The target was the small subunit of assimilatory nitrite reductase [NAD(P)H] from Planctomycetia, part of an enzyme that reduces nitrite to ammonium. The sequence used may be one domain of it.

Target sequence: MGEWRYLCRVDEVPEGRGRTVDAAGARLAVVRDGEIVAVFFDRCPHAGGSLGSGWIEEGELLCPLHRWRFRLRDGRCTTMPGSSANLVESRVEGGEVWGRIGEG

The starting binder was a 92-residue helical minibinder.

Starting design: NRLRERLKELLKDFEELKRKLAKGPEEIDFDEAREVLEELADVREAAGYEGQDKDGNFKLFSRYIKKGKEKTAMNMLDAFIDFIAELIKKNQ

A model of the two together, with the target as the first chain:
């Protein structure tokens, strides 16, 4: 089983946007769209842009580098079918965002 | 550092564009916005990133404004501000 790790508070994540968090030796993107909170490894699979520096449009995260789009619910890329952002299992508990992360 | 100075100037330009949008979408000069958003593509290429379509950011921003998606447009600008700030840190 992976370990649950505290990442940040929900109110530290701008609505419709994200932030980067370093945890367990990995850089993560924590993003928020209304009641939906999602966590990804920060590196965009296209060209290594920061997903945590992106913005959200209608349930999709846009990487700021080339505007590749990723669904928040499963990380699948809608710009290039067959590609995906690396989704991290996450939960919100008491206003805190937690992610299930392996070793760093 | 020539790239670092370009990034700082671009950051100022994005912050001004954000301030204008905060006053209302009618305050946006689309020629000015085009120049700012297209310069981001040039700066990214100079920083070693894979090239992107030069006008893609502006086209999307313009579409958000014209469709009344002003909050999404603001989030886009904030995202670019954050990205530029990270590049400045990376190029210290």
């Amino acid at each position: 089983m992976g370990e649950w790790r505290y990442l940040c508070r929900v109110d530290e994540v701008p609505e419709g946007r994200g932030r980067t968090v370093d945890a367990a030796g990995a850089r993560l993107a924590v993003v928020r769209d209304g009641e939906i909170v999602a966590v990804f490894f920060d590196r965009c699979p296209h060209a290594g842009g920061s997903l945590g520096s992106g913005w959200i449009e209608e349930g999709e995260l846009l990487c700021p580098l080339h505007r590749w789009r990723f669904r928040l619910r499963d990380g699948r890329c809608t710009t290039m079918p067959g590609s995906s952002a690396n989704l991290v299992e996450s939960r919100v508990e008491g206003g805190e965002v937690w992610g299930r992360i392996g070793e760093g | 550092n020539r790239l670092r100075e370009r990034l700082k100037e671009l950051l100022k330009d994005f912050e001004e564009l954000k301030r204008k949008l905060a006053k209302g979408p009618e305050e946006i000069d689309f020629d000015e916005a085009r120049e700012v958003l297209e310069e981001l593509a040039d700066v990214r290429e100079a920083a070693g990133y894979e090239g992107q379509d030069k006008d893609g950011n502006f086209k999307l921003f313009s579409r958000y404004i014209k469709k009344g998606k002003e909050k999404t447009a603001m989030n886009m600008l904030d995202a670019f501000i954050d990205f530029i700030a990270e590049l400045i840190k990376k190029n210290q």

The starting design sat across two neighboring parts of the target. One was a strand surface that included the target's Arg17, Trp55, Glu57 and Arg67. The other was a loop running through the target's Pro64, Leu65 and His66. The binder reached them with its second, third and fourth helices and the loops between; its first helix made no listed contact.

On the fourth helix, Met76, Ala79 and Phe80 packed against target Trp55, while Asp82 formed a salt bridge with target Arg17. Next to them, Tyr64 on the third helix hydrogen-bonded to target Trp55 and Glu57, and Lys69 paired its positive charge with target Glu57 and Glu58. The loop from Tyr49 to Asp53 ran along target Leu65, His66 and Arg67, with Arg44 on the second helix close by.

Substitutions were tried in rounds, each made on the baseline, meaning the best design so far. A change was carried forward only if it was predicted to improve on that baseline. The outcomes rest on predicted interface scores, not on measured affinities, and the structures were computed too.

## Round 1: Glu50 to Tyr, Tyr64 to Arg

Glu50 to Tyr with Tyr64 to Arg: binding was predicted to deteriorate greatly versus the baseline, which stayed as it was. At position 50, in the loop, the backbone hydrogen bond to target His66 survived. At position 64, on the third helix, Tyr had hydrogen-bonded to target Trp55 and Glu57; Arg formed a salt bridge with Glu57 alone, and Lys69 lost its own salt bridge there. Perhaps the two positive side chains competed for one acidic partner, though the paired changes cannot be separated.

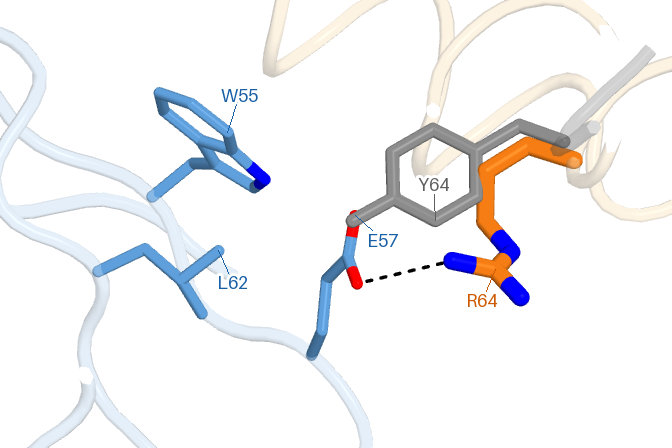
Close-up of Tyr64 to Arg, with the old side chain in gray, the new one in orange and target residues Trp55, Glu57 and Leu62 in blue. In every panel, a dashed line is a polar contact in that particular model; the text counts only contacts that most of the models share.

## Round 2: Gly56 to Phe

With Gly56 to Phe, this binder was predicted to grip the target far worse, so the baseline was kept. Gly56, at the start of the third helix, had made only slight contact with target Arg67. Phe packed against that arginine, but two salt bridges disappeared: Asp53 with target Arg67, and Lys69 with target Glu57. A likely reason is that the bulky ring disturbed charged contacts worth more than the packing it added.

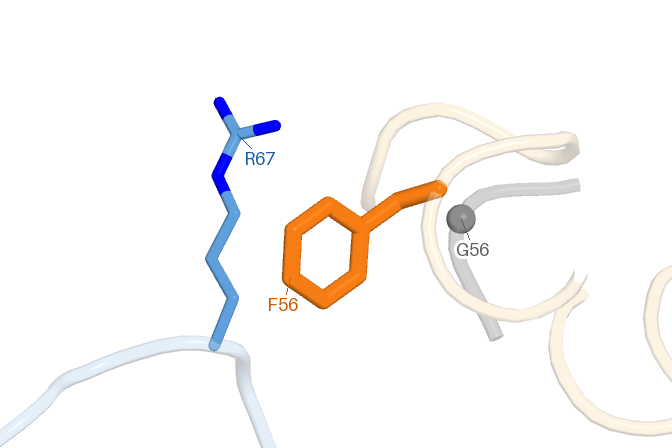
Close-up of Gly56 to Phe beside target residue Arg67.

## Round 3: Asn57 to Tyr

If Asn57 to Tyr were engineered into this binder, the target was predicted to find it a looser partner, and the baseline did not change. Asn57, on the third helix, had hydrogen-bonded to target Arg67. Tyr packed on Arg67 instead and hydrogen-bonded to the backbone of target Pro64. Meanwhile, Glu50 and Gln52 lost their hydrogen bonds to target His66 and Leu65, and Ala79 no longer packed on Gly54. The larger side chain probably upset the polar loop beside it.

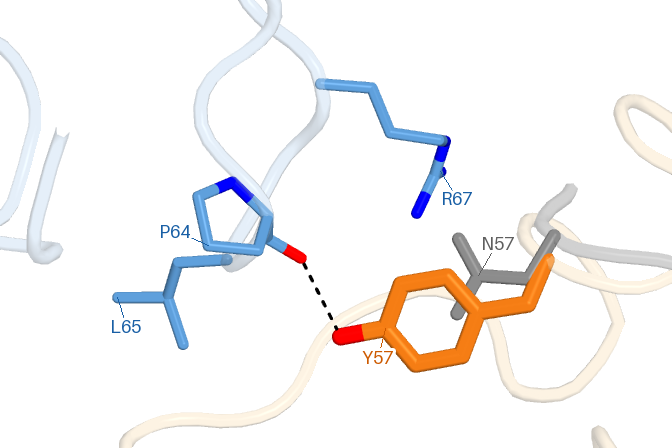
Close-up of Asn57 to Tyr, with target residues Pro64, Leu65 and Arg67.

## Round 4: Tyr64 to Phe, Asp78 to Leu

If the binder took on Tyr64 to Phe and Asp78 to Leu, its engagement with the target was predicted to be severely impaired; neither change was kept. Phe64 still packed on target Glu57 but, lacking a hydroxyl, lost the hydrogen bonds to Trp55 and Glu57. On the fourth helix, Asp78 had barely met target Arg17, whereas Leu78 packed on it and made a backbone hydrogen bond to it. The missing hydroxyl may account for some of the loss, but the effect of Leu78 was not isolated.

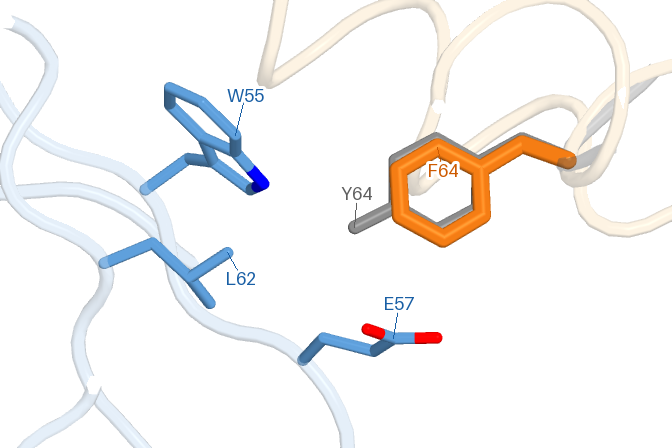
Close-up of Tyr64 to Phe, with target residues Trp55, Glu57 and Leu62.

## Round 5: Tyr64 to Gln

For the Tyr64 to Gln variant, the predicted strength of binding shrank sharply, and Tyr64 remained in the baseline. This time position 64 changed alone. Gln kept a hydrogen bond to target Glu57 and some packing against it, but lost the hydrogen bond to Trp55, and Lys69 lost its salt bridge with Glu57. Gln is polar but has no aromatic ring, which suggests that this spot favors a ring and a hydroxyl together.

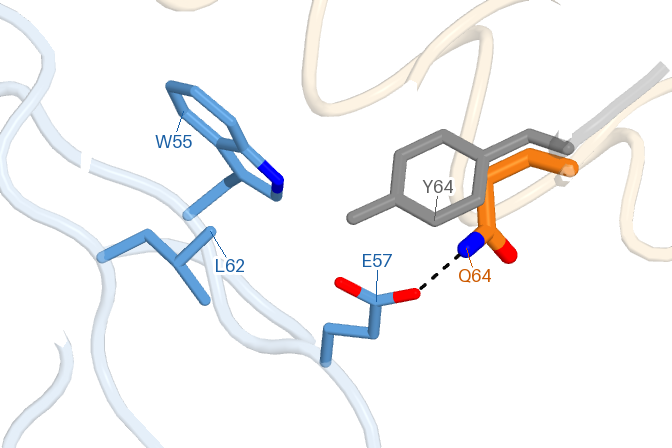
Close-up of Tyr64 to Gln, with target residues Trp55, Glu57 and Leu62.

## Round 6: Ala79 to Tyr

Ala79 to Tyr: binding was predicted to deteriorate greatly versus the baseline, which was retained. Ala79, on the fourth helix, had packed on target Gly54 and Trp55. Tyr reached Ser53, Trp55 and Pro64, while Gln52 and Leu60 picked up contacts with target Pro64 and Arg67. In exchange, Arg44 and Tyr49 stopped packing on target Leu65, and Glu50 lost its backbone hydrogen bond to His66. The likely problem was size: a large ring where a small side chain had fitted closely.

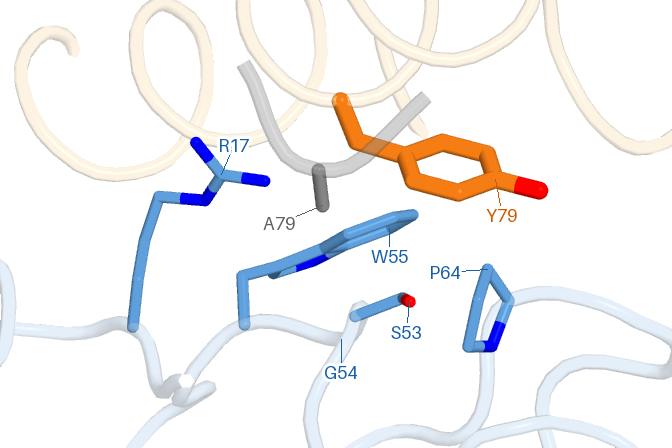
Close-up of Ala79 to Tyr, with target residues Arg17, Ser53, Gly54, Trp55 and Pro64.

## Round 7: Arg44 to Gln

With Arg44 to Gln, this binder was predicted to grip the target better, and Gln44 entered the baseline. Arg44, on the second helix, had packed on target Leu65 and hydrogen-bonded to its backbone. Gln44 only brushed Pro64 and Leu65, although Gln52 gained a hydrogen bond to target His66. Position 44 itself lost contacts, so the contacts do not clearly explain the improvement.

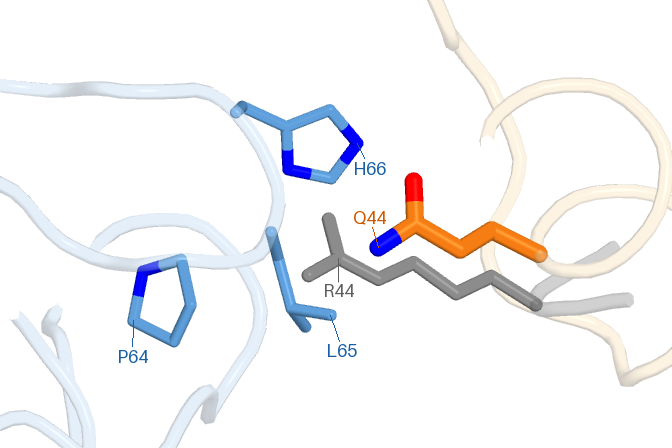
Close-up of Arg44 to Gln, with target residues Pro64, Leu65 and His66.

## Round 8: Asn75 to Glu

If Asn75 to Glu were engineered into this binder, the target was predicted to find it a much looser partner, so the baseline kept Asn75. This fourth-helix residue packed on target Arg17. Glu packed on both Gly16 and Arg17, yet no salt bridge with the arginine appeared. One plausible cost was the new negative charge being placed near the target's acidic Glu15.

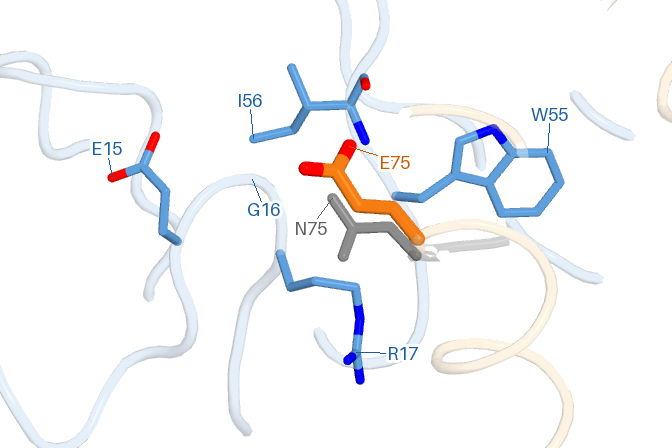
Close-up of Asn75 to Glu, with target residues Glu15, Gly16, Arg17, Trp55 and Ile56.

## Round 9: Asp78 to Pro

If the binder took on Asp78 to Pro, its engagement with the target was predicted to be severely impaired, and the change was dropped. In the baseline, Asp78 packed on target Arg17 from the fourth helix. With Pro, the prediction did not settle on a reliable placement, so no new contacts can be read. Proline commonly disrupts helices, and this helix carried much of the interface, which may be why the arrangement was lost.

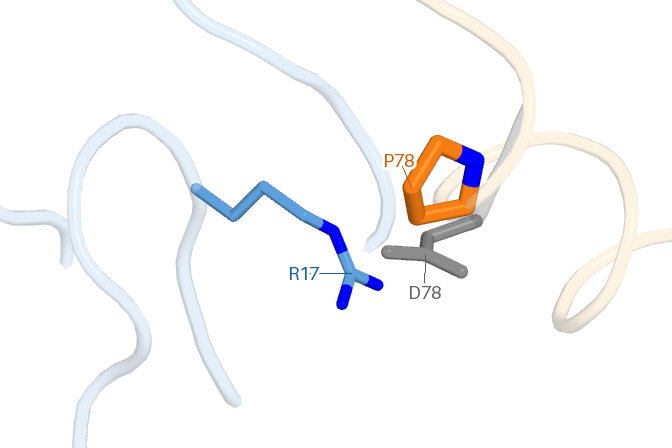
Asp78 to Pro near target residue Arg17, with the variant laid onto the earlier design's pose.

## Round 10: Gln44 to Tyr, Lys59 to Glu

For the variant with Gln44 to Tyr and Lys59 to Glu, the predicted strength of binding grew, and both substitutions joined the baseline. Tyr44 packed on target Pro64 and Leu65 and hydrogen-bonded to the backbone of Pro64, where Gln44 had only skimmed the surface. Residue 59, on the third helix, had no steady target contact before or after. Elsewhere, Gln52 exchanged its hydrogen bond to His66 for one to Arg67, Phe83 packed on Ser50, and Glu86 formed a salt bridge with target Arg27. Tyr's ring suits the greasy Pro64 and Leu65, but the gain belongs to the pair.

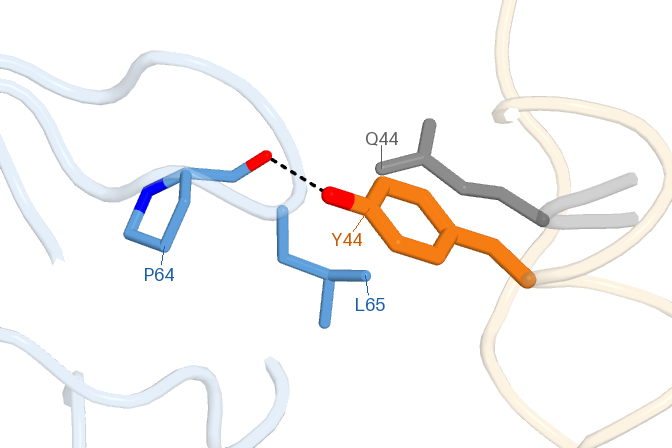
Close-up of Gln44 to Tyr, with target residues Pro64 and Leu65.

## Round 11: Tyr49 to Glu, Glu50 to Ser

Tyr49 to Glu with Glu50 to Ser: binding was predicted to deteriorate versus the baseline, which was left alone. Glu49 still packed on target Leu65, as Tyr49 had. Glu50 had hydrogen-bonded to target His46 through its side chain and to His66 through its backbone; Ser50 lost both and merely grazed His66. Gln52 also lost its hydrogen bond to Arg67. Ser's shorter side chain may have weakened the loop's hold, but the two changes were not tested apart.

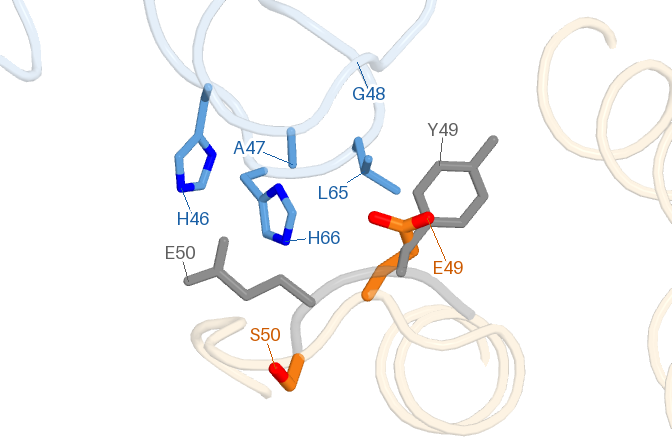
Close-up of Tyr49 to Glu and Glu50 to Ser, with target residues His46, Ala47, Gly48, Leu65 and His66.

## Round 12: Ala79 to Arg, Phe83 to Tyr

With Ala79 to Arg and Phe83 to Tyr, this binder was predicted to grip the target far worse, and neither was adopted. In the baseline, Ala79 packed on target Gly54 and Trp55, and Phe83 on Ser50, Ser53, Pro64 and Leu65. The variant had no dependable predicted placement, so its contacts cannot be compared. Arg is far larger than Ala and may not have fitted, but the part played by Tyr83 is unknown.

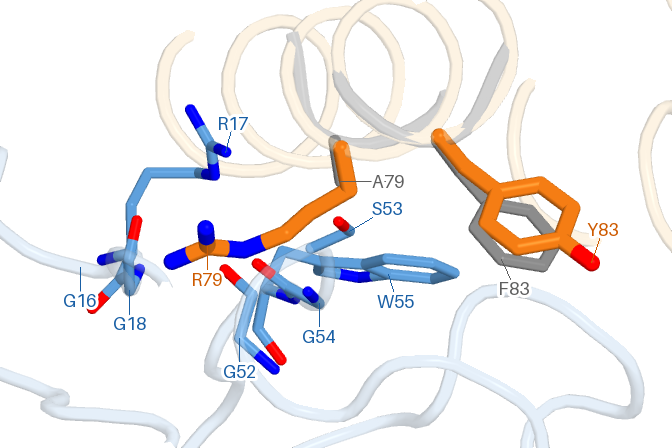
Ala79 to Arg and Phe83 to Tyr near target residues Gly16, Arg17, Gly18, Gly52, Ser53, Gly54 and Trp55, with the variant laid onto the earlier design's pose.

## Round 13: Glu50 to Gln, Asn75 to Glu

If Glu50 to Gln and Asn75 to Glu were engineered into this binder, the target was predicted to find it a looser partner; the baseline stood. Gln50 kept the backbone hydrogen bond to target His66 but lost the side-chain one to His46. Glu75 again packed on Gly16 and Arg17 without a salt bridge. Gln52 swapped its hydrogen bond from Arg67 to His66, and Asp78 no longer packed on Arg17. Added negative charge near target Glu15 could again have contributed, though the pair hides each change's share.

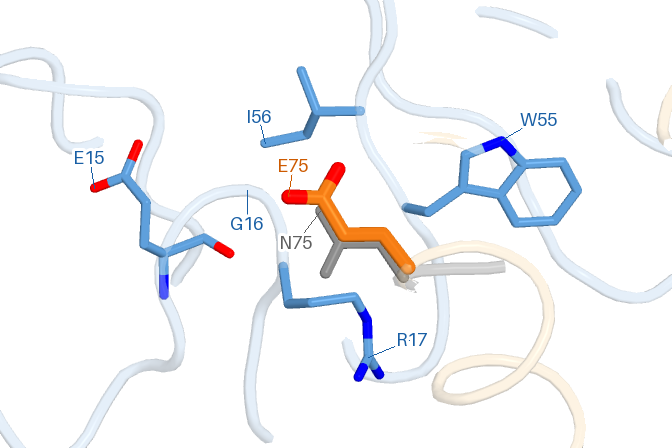
Close-up of Asn75 to Glu, with target residues Glu15, Gly16, Arg17, Trp55 and Ile56.

## Round 14: Lys69 to Tyr, Ala79 to Tyr

If the binder took on Lys69 to Tyr and Ala79 to Tyr, its engagement with the target was predicted to be severely impaired, and the baseline was unchanged. Lys69, in the loop before the fourth helix, had formed salt bridges with target Glu57 and Glu58, while Ala79 had packed on Gly54 and Trp55. The model gave no trustworthy placement for the variant. Tyr69 could not supply Lys's positive charge, a plausible part of the loss, but its effect is mixed with that of Tyr79.

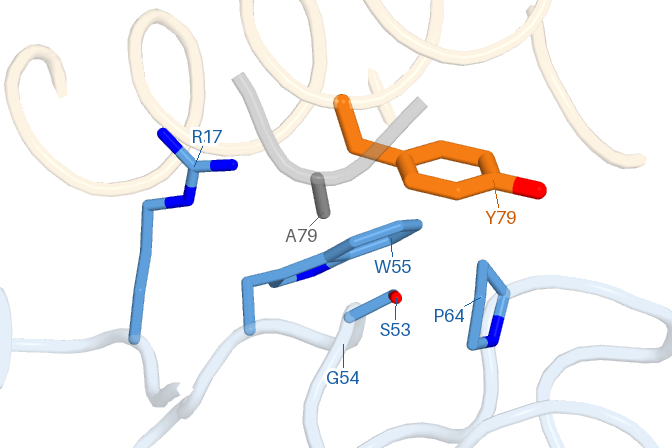
Close-up of Ala79 to Tyr, with target residues Arg17, Ser53, Gly54, Trp55 and Pro64.

## Round 15: Phe83 to Leu

For the Phe83 to Leu variant, the predicted strength of binding persisted at about the same level; without a gain, Phe83 stayed in the baseline. Phe83, on the fourth helix, had packed on target Ser50, Ser53, Pro64 and Leu65. Leu packed only on Pro64. Tyr44 lost its hydrogen bond to the Pro64 backbone, Asp78 its packing on Arg17, and Gln52 moved its hydrogen bond from Arg67 to His66. Leu is also greasy, which may be enough beside Pro64, though the contacts alone suggested a loss.

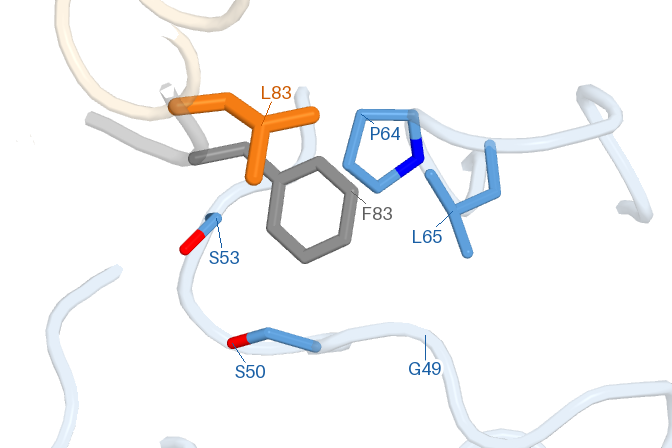
Close-up of Phe83 to Leu, with target residues Gly49, Ser50, Ser53, Pro64 and Leu65.

## Round 16: Asn57 to Phe

Asn57 to Phe: binding was predicted to deteriorate versus the baseline, so Asn57 stayed. Phe packed on target Arg67 but could not replace Asn's side-chain hydrogen bond to it. Asp53 lost its salt bridge with Arg67, and Gln52 turned from Arg67 to His66. As with Tyr at this position, the bulky ring probably disturbed the polar contacts around it.

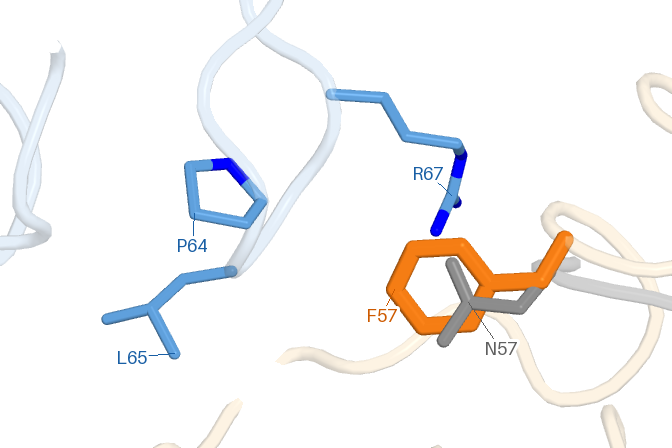
Close-up of Asn57 to Phe, with target residues Pro64, Leu65 and Arg67.

## Round 17: Ala46 to Glu, Thr72 to Asn

With Ala46 to Glu and Thr72 to Asn, this binder was predicted to grip the target about the same, and the baseline was not replaced. Residue 46, on the second helix, had no steady target contact in either form. Thr72, on the fourth helix, had lightly touched target Trp55 and Ile56; Asn72 touched those and Glu57 just as lightly. Lys69 lost its salt bridge with Glu57. Both substitutions lay where contact was slight or absent, which fits the small predicted effect.

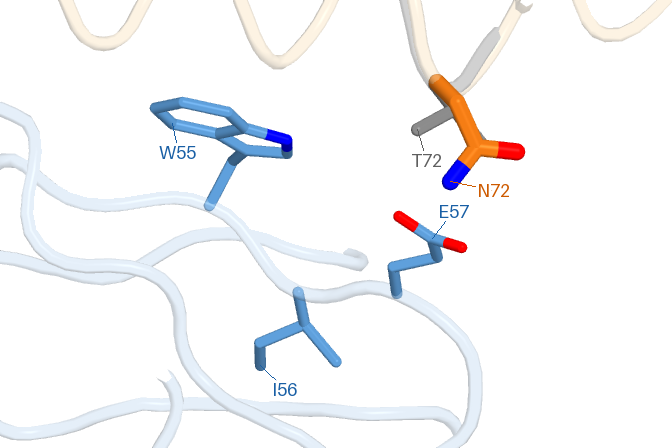
Close-up of Thr72 to Asn, with target residues Trp55, Ile56 and Glu57.

## Round 18: Ala79 to Gln, Asp82 to Glu

If Ala79 to Gln and Asp82 to Glu were engineered into this binder, the target was predicted to find it a much looser partner, and the baseline held. Gln79 packed on target Arg17, Ser53, Gly54 and Trp55 and hydrogen-bonded to the backbones of Gly18, Gly52, Ser53 and Gly54. Glu82, however, lost Asp82's salt bridge with Arg17, which Asp78 took up instead. Tyr44 and Gln52 lost hydrogen bonds, and Phe83 no longer packed on Pro64. Gln's extra size may have shifted the helix, but the two changes were not separated.

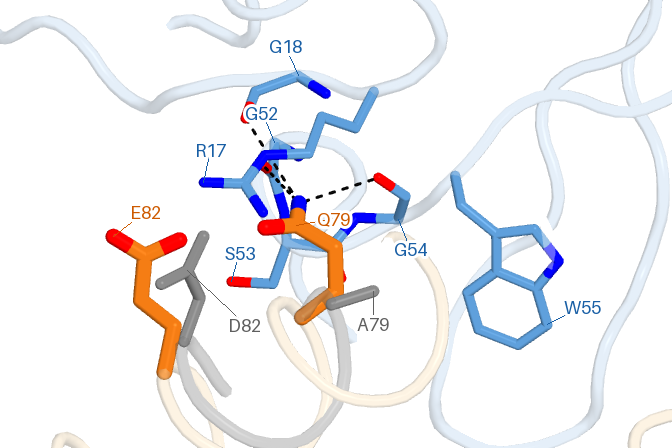
Close-up of Ala79 to Gln and Asp82 to Glu, with target residues Arg17, Gly18, Gly52, Ser53, Gly54 and Trp55.

## The best design and what the target wants

The best design overall was the baseline set in round 10. It differed from the start by Tyr in place of Arg at 44 and Glu in place of Lys at 59, and it was predicted to bind far better than the starting design.

Final design: NRLRERLKELLKDFEELKRKLAKGPEEIDFDEAREVLEELADVYEAAGYEGQDKDGNFELFSRYIKKGKEKTAMNMLDAFIDFIAELIKKNQ

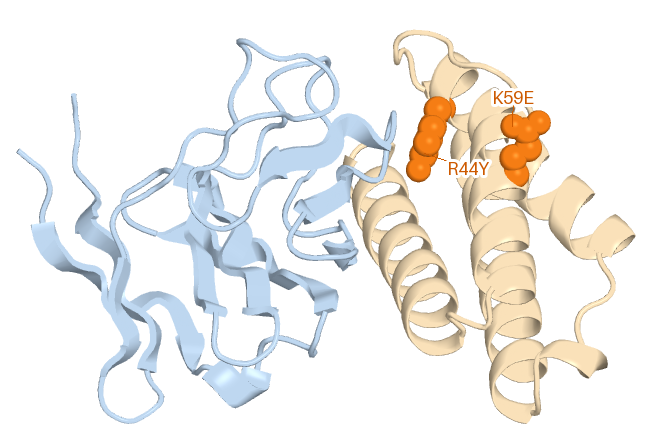
The whole final complex, with the target in pale blue, the binder in pale orange and the side chains that differ from the start as orange spheres.

The predictions favor a small residue at binder position 79, against target Gly54 and Trp55. Tyr alone was much worse there, and Arg and Gln also failed, though each alongside another change. They favor Tyr at 64, where ring and hydroxyl both meet the strand: Gln alone was much worse, and Arg and Phe fared no better in pairs.

Near target Arg67, they favor Asn at 57 over Tyr or Phe, and Gly at 56 over Phe. Extra aromatic packing on that arginine did not make up for what was lost around it. At 44, beside target Pro64 and Leu65, Gln was preferred to Arg, and Tyr, arriving with Glu59, did better still.

Along target Arg17, Asn suited position 75 better than Glu, so an acid near an arginine is not automatically helpful. Pro should be avoided at 78, within the helix. Asp82 and Lys69 offered charges that matched target Arg17 and the Glu57–Glu58 pair. Keeping them looks sensible, but they were replaced only alongside changes at 79, so their own weight is uncertain. The same caution applies to Glu50, whose replacements always came with another substitution.

Position 83 seems more tolerant, since Leu did about as well as Phe. Positions 46 and 72, changed together, made little difference. Overall, the predictions favor a binder that keeps its close-fitting small residue and its polar loop intact, and places greasy or aromatic side chains against target Trp55, Pro64 and Leu65 only where there is room.